Side-chain swaps in a minibinder against an Aeropyrum Trm112 family protein

Target, a Trm112 family protein from Aeropyrum: MVRYYHIEMLACPECRNPRLILYVVREKRGAMPPQPERLKCRRWCYLFDRPASTVPLSTCVSSCVERDIEEGVLVCPACGRWYPIVEGIPVMMDDKYRDPERDREIASRLAGHVPEWVKLRAVAPVPLEPREAGEG

Starting binder: GEELKELQEDFLSKFKSFIDKVDPKQELVAIEVKISPKIAKPLIQVFHAASLYRVLEEAESEEEIRERVKEFLEIYFSEEEAEEILKEIEKQ

All structures and changes in binding here were computed, not measured.

1. R54K and E58A, placed in the starting template, left predicted binding about where it was. The binder's Arg54 had hydrogen bonded to the backbone of target Glu8, and Lys54 also reached the backbone of Leu10 and Pro18. Ala58 gave up a salt bridge to target Arg43, so a gain and a loss may have cancelled. Neither swap was kept.

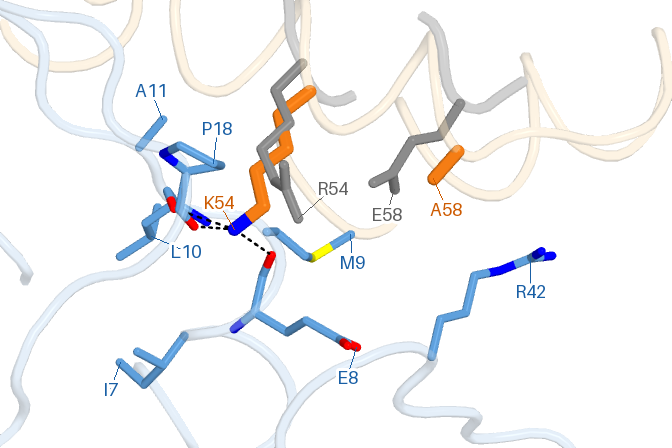
R54K and E58A near target Glu8, Leu10, Pro18 and Arg42, with old side chains gray, new ones orange and target residues blue. Here and below, any dashes link polar atoms that lie close in one sampled model; the text follows the consensus of the predictions, so the two can differ.

2. A50R, F72Y and I75T seemed to diminish predicted affinity severely. The mutant had no reliable bound structure. In the template, Ala50 lay against target Arg16, Phe72 against Met9, and Ile75 among Val2, His6 and Pro90. Charge repulsion at 50 or lost hydrophobic contact at 75 could have been responsible.

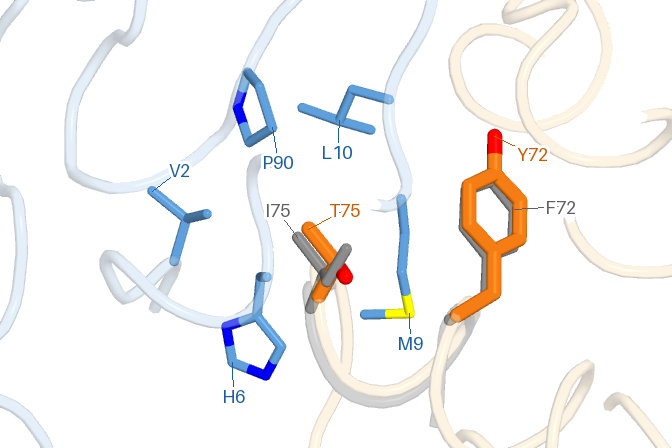
I75T and F72Y with target Val2, His6, Met9, Leu10 and Pro90.

3. With A50Y and E64D introduced, computed affinity held roughly steady. Tyr50 touched target Ala11 as well as Arg16, and the shorter Asp64 preserved the salt bridge to target Arg42. The binder shifted position, apparently accommodating the ring without profiting from it, and the template stayed.

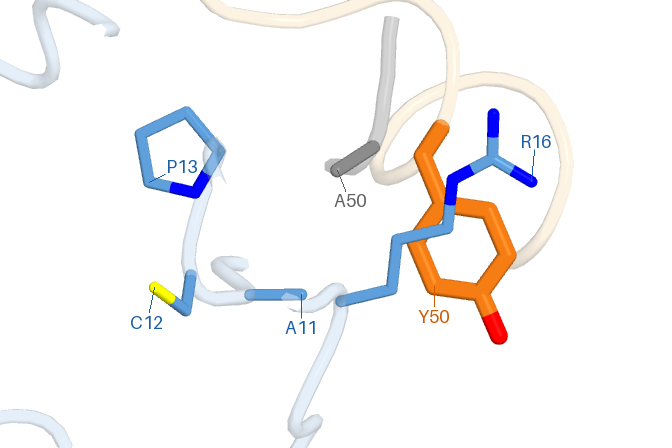
A50Y with target Ala11, Pro13 and Arg16.

4. A50R, R54K and I75W shifted predicted binding very unfavorably. Again no dependable complex emerged. Lys54 had been tolerated earlier, which cast suspicion on arginine facing target Arg16, or on tryptophan crowding the spot that Ile75 filled beside target His6 and Pro90.

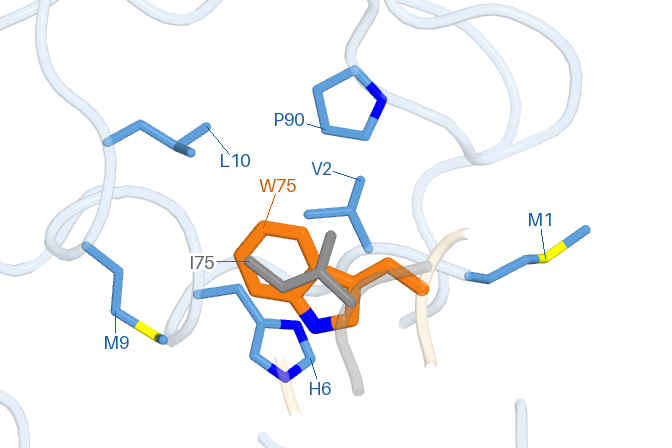
I75W with target Val2, His6, Met9 and Pro90.

5. S51Y, R54L and E74Q seemed to leave modelled affinity more or less intact. Ser51 had touched target Leu10 and hydrogen bonded to the Ala11 backbone, but neither Tyr51 nor Leu54 held a lasting contact. Gln74, like the glutamate before it, only brushed target Met1. A new hydrogen bond from binder Glu71 to target His6 may have compensated. The template was retained.

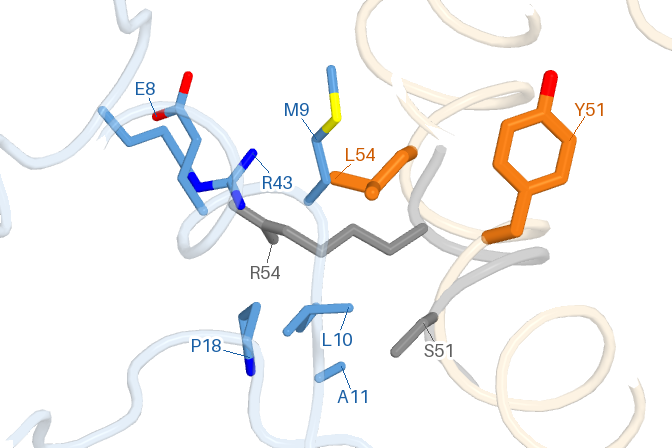
R54L and S51Y with target Glu8, Leu10, Ala11 and Pro18.

6. With S51V, R54Q and Y76L introduced, predicted affinity fell steeply. The mutant could not be placed convincingly. All three original side chains had hydrogen bonded to target backbone, at Ala11, Glu8 and Pro90 respectively. The previous mutant had survived losing the first two, so those losses alone did not explain it.

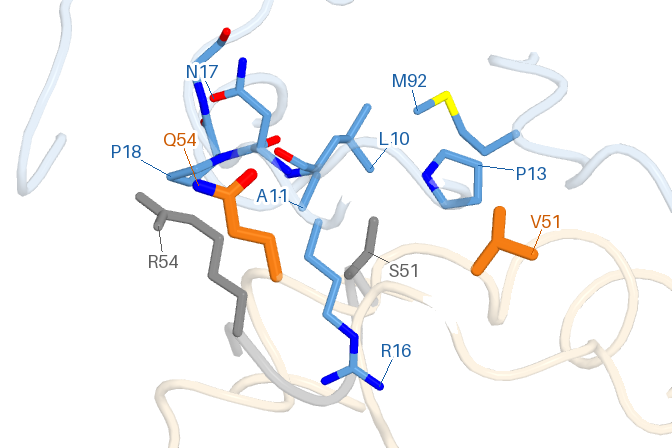
R54Q and S51V, laid onto the template's pose, near target Leu10, Ala11 and Pro18.

7. Q45E, H48D and R54K shifted predicted binding favorably, and this mutant became the template. Lys54 hydrogen bonded to the backbone of target Glu8, Leu10 and Pro18 and lay against Met9. A lysine's ammonium group suits a cluster of carbonyl oxygens, and it no longer sat close to target Arg43 as the arginine had. Glu45 only grazed target Met93, while Asp48, in a loop, kept target Met92 but lost Pro13. Lys54 was a plausible contributor, though the credit belonged to the set.

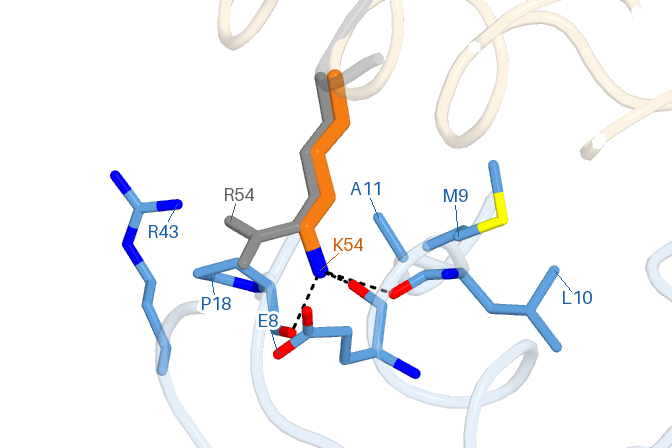
R54K with target Glu8, Met9, Leu10, Pro18 and Arg43.

8. E45K and R68V seemed to diminish predicted affinity. Lys45 lost even the light touch on target Met93. Val68 removed a positive charge from beside target Arg42, which should have been welcome, but it hardly reached Arg42 or Met9. The charge reversal at 45 or the shorter reach at 68 may have cost more.

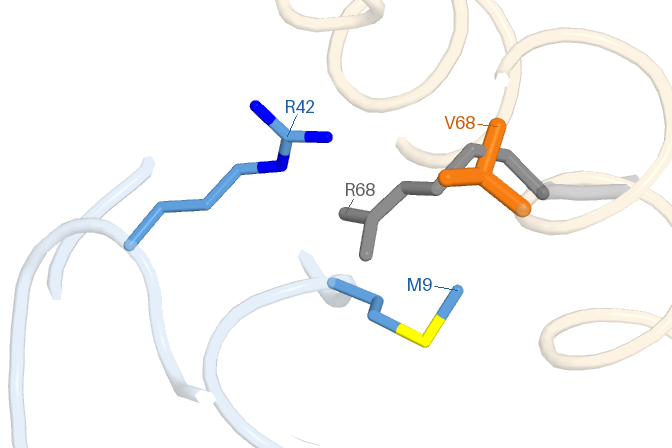
R68V with target Met9 and Arg42.

9. With E71S and I75P introduced, computed affinity fell drastically. No credible complex formed. Glu71 had rested on target Met9, and Ile75 had added a backbone hydrogen bond with target Met1 to its side-chain contacts. Proline probably distorted the binder's fourth helix, and serine offered Met9 little surface.

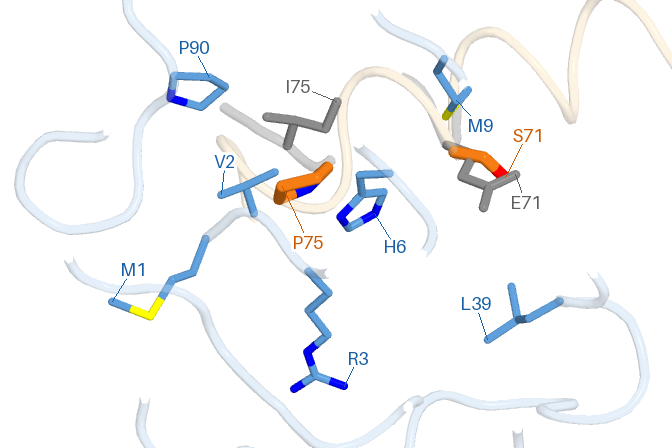
I75P and E71S, laid onto the template's pose, near target Met1, His6, Met9 and Pro90.

10. F72W and Y76K moved predicted binding in an unfavorable direction. Trp72 met target Met9 more fully than Phe72 had, while Lys76 kept target Ile89 but lost Pro90. A charge beside that nonpolar patch may have been costly, or the larger ring may have fitted poorly.

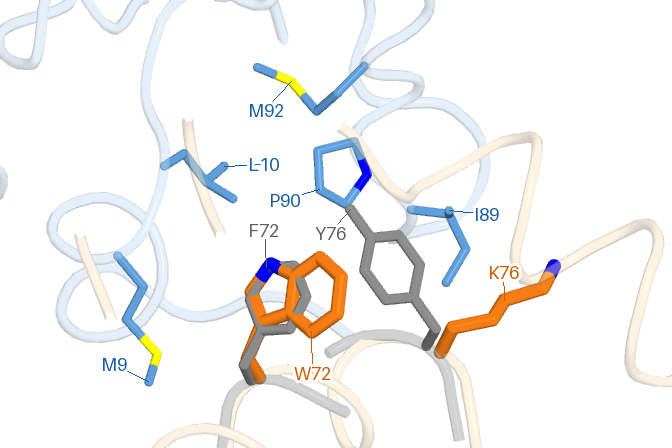
Y76K and F72W with target Met9, Leu10, Ile89 and Pro90.

11. D23H and Y76A seemed to enhance predicted affinity, and both were carried forward. Asp23 had made no lasting contact, whereas His23 reached from its loop to target Tyr97. Ala76 only skimmed target Ile89, yet binder Glu45 gained contact with target Val91 and a backbone hydrogen bond to Met92. Removing the tyrosine perhaps let that stretch settle closer, although the new histidine contact could equally have mattered.

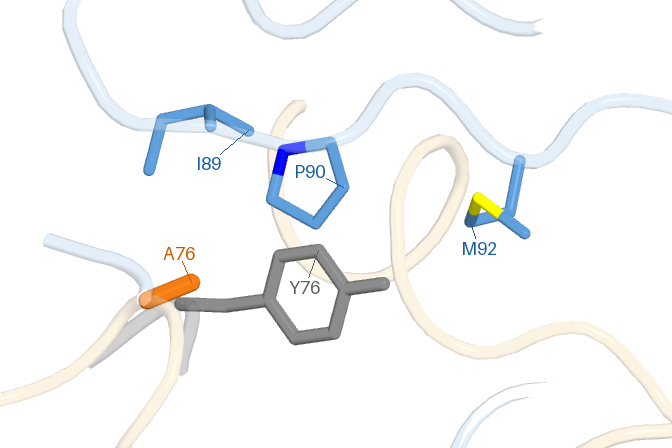
Y76A with target Ile89, Pro90 and Met92.

12. With E45Y, Y53K, E58Y and R68V introduced, modelled affinity dropped sharply. The new tyrosines made contacts, Tyr45 with target Ile89 and Tyr58 with Glu8, but replaced glutamates that had formed salt bridges with target Arg102 and Arg43. Lys53 lost target Arg16, Val68 scarcely reached Arg42, and binder His23 left Tyr97. A new salt bridge from binder Glu67 to target Arg38 evidently could not offset all this.

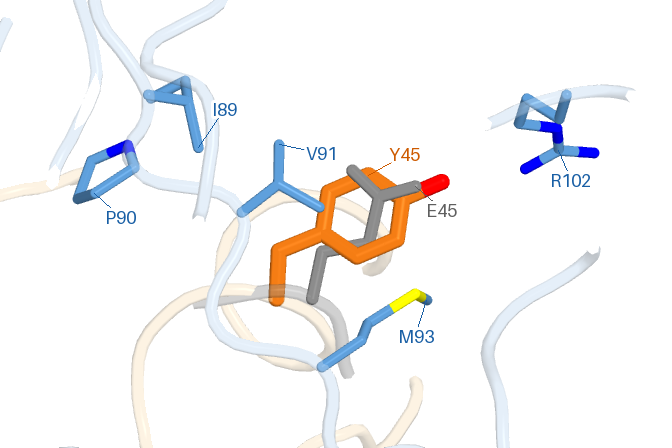
E45Y with target Ile89, Val91, Met93 and Arg102.

13. S51F and A76L shifted predicted binding strongly for the worse. The mutant had no trustworthy placement. Phenylalanine could not replace the hydrogen bond from Ser51 to target Ala11, but Tyr51 had been tolerated, so bulk there was an incomplete explanation. Leu76, shared with mutant 6, was also suspect.

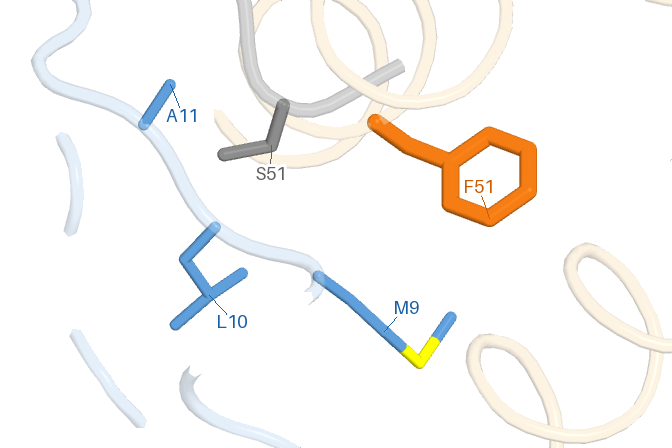
S51F with target Met9, Leu10 and Ala11.

14. K54Y and R68E seemed to diminish computed affinity greatly. Tyr54 traded the lysine's hydrogen bonds to target Glu8, Leu10 and Pro18 for one to the Arg16 backbone. Glu68 looked complementary to target Arg42 but only brushed it, and binder Glu60 lost its salt bridge to that residue.

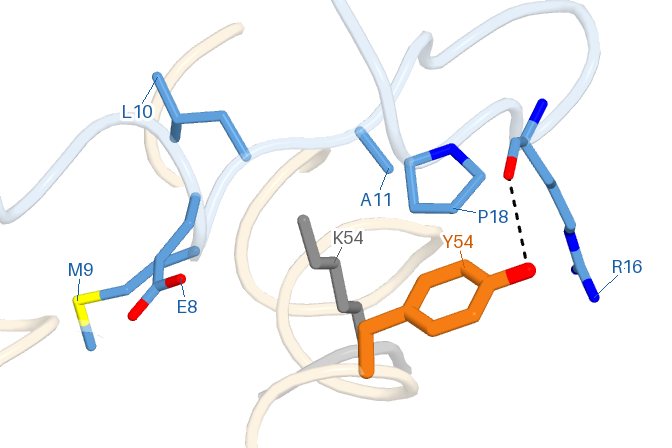
K54Y with target Glu8, Leu10, Ala11, Arg16 and Pro18.

15. With V29M, A40M, Y53S and F72Y introduced, predicted affinity rose, giving a new template. Neither methionine had a lasting target contact. Ser53 touched target Arg16 less than Tyr53 had, and Tyr72 only grazed target Met9 and Leu10. The contacts did not explain the gain, but they showed that Tyr72, present in mutant 2, could be accommodated.

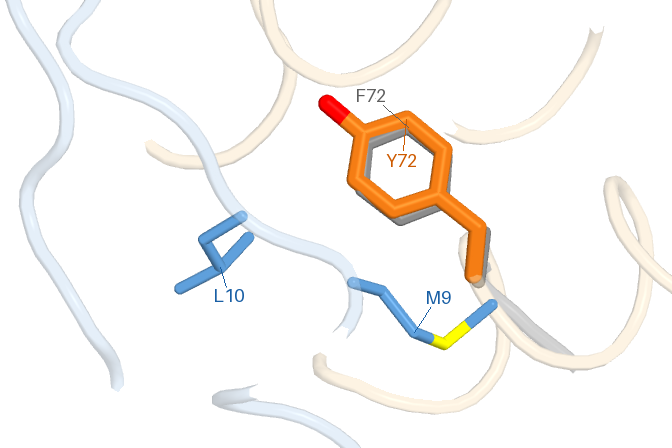
F72Y with target Met9 and Leu10.

16. A50I and E58S, placed in that template, shifted predicted binding unfavorably. Ile50 added contact with target Pro13, while Ser58 stayed against target Arg42 but lost the Arg43 salt bridge. That loss may have mattered, though mutant 1 had tolerated it, and the branched isoleucine may have sat awkwardly.

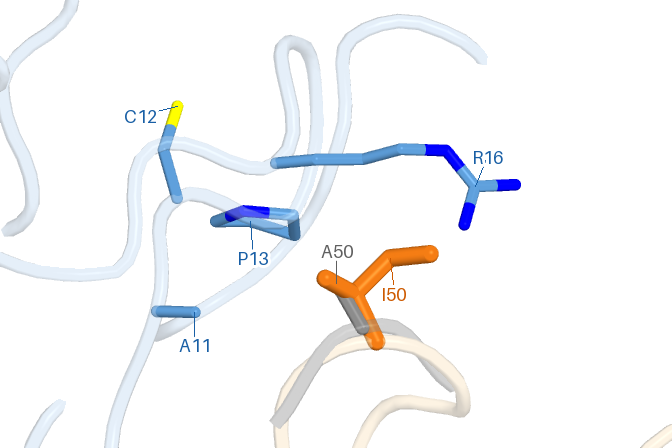
A50I with target Ala11, Pro13 and Arg16.

17. E45Q and V55L seemed to weaken predicted affinity. Gln45 kept the backbone hydrogen bond to target Met92 but lost the salt bridge to Arg102. Leu55 touched target Met9 as valine had, while binder Lys54 lost its own contact there. Either the missing charge or crowding around Met9 could have accounted for it.

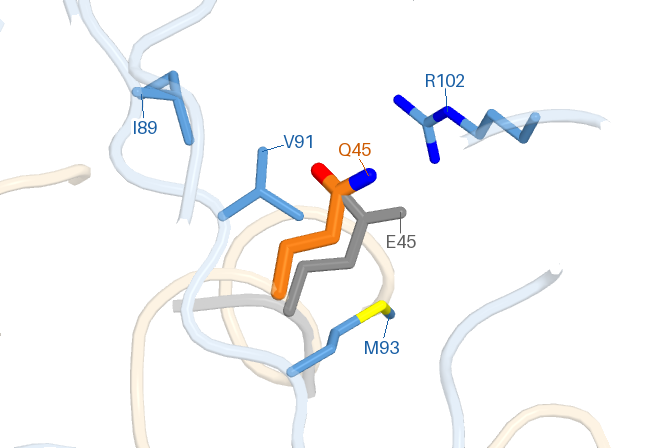
E45Q with target Val91, Met93 and Arg102.

18. With I31K and L52M introduced, computed affinity rose, and both swaps were kept. Neither position had a lasting target contact before or after. Binder Tyr72 now sat firmly against target Met9 and Leu10, so the effect was presumably indirect, perhaps a small repacking within the binder.

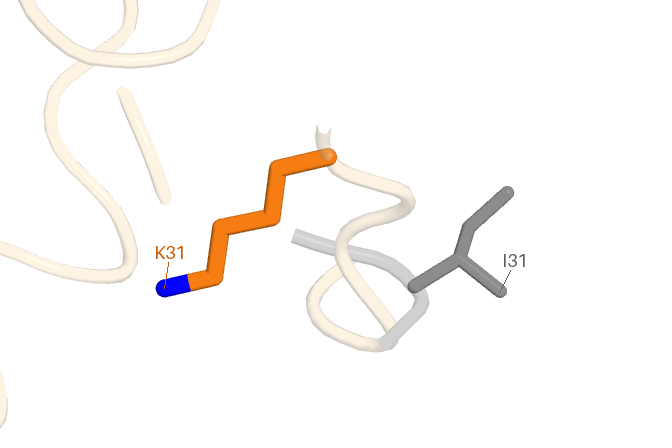
I31K, with the old binder laid onto the new pose and no target residue near enough to draw.

Mutant 18 was the best overall, with a confidently modelled interface and far better predicted binding than the start. It carried D23H, V29M, I31K, A40M, Q45E, H48D, L52M, Y53S, R54K, F72Y and Y76A.

Final binder: GEELKELQEDFLSKFKSFIDKVHPKQELMAKEVKISPKIMKPLIEVFDAASMSKVLEEAESEEEIRERVKEYLEIAFSEEEAEEILKEIEKQ

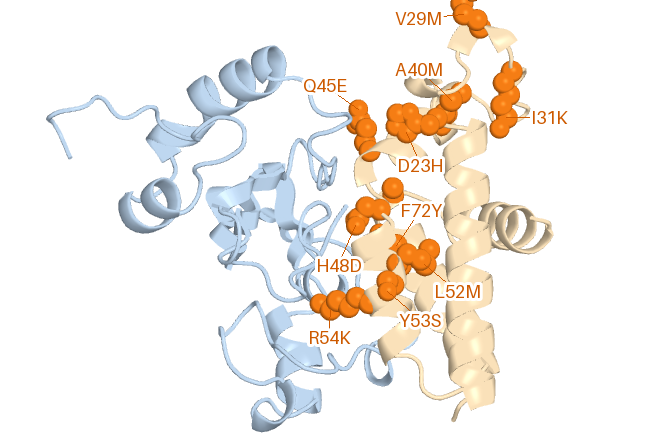
The final complex, with the target pale blue, the binder pale orange and side chains that differ from the start as orange spheres.

The predictions favored a binder that covered the target's nonpolar Met9 and Leu10, using Ser51, Val55, Glu71 and Tyr72, and set Ile75 against target Val2, His6 and Pro90. Beside that patch they favored side chains that hydrogen bonded to exposed target backbone: Lys54 for Glu8, Leu10 and Pro18, and Ser51 for Ala11. Small residues at binder positions 50 and 53 sufficed beside target Arg16, alanine suited 76, and the loop bearing His23, Lys25 and Gln26 engaged target Tyr97.

Around the target's arginines, the predictions mostly favored acids, with binder Glu58 and Glu64 at Arg42 and Glu67 at Arg38. Glu45, lying along target Met92 and Met93, was also worth keeping, although its bridge to Arg102 was absent from the final model. Binder Arg68 was the exception, since every mutant that replaced it did worse despite its like charge next to Arg42.

The predictions argued against replacing Ile75 or Glu45, and against arginine at 50, tyrosine at 54, and leucine or lysine at 76. Every swap came with others, so these preferences remained inferences from combinations.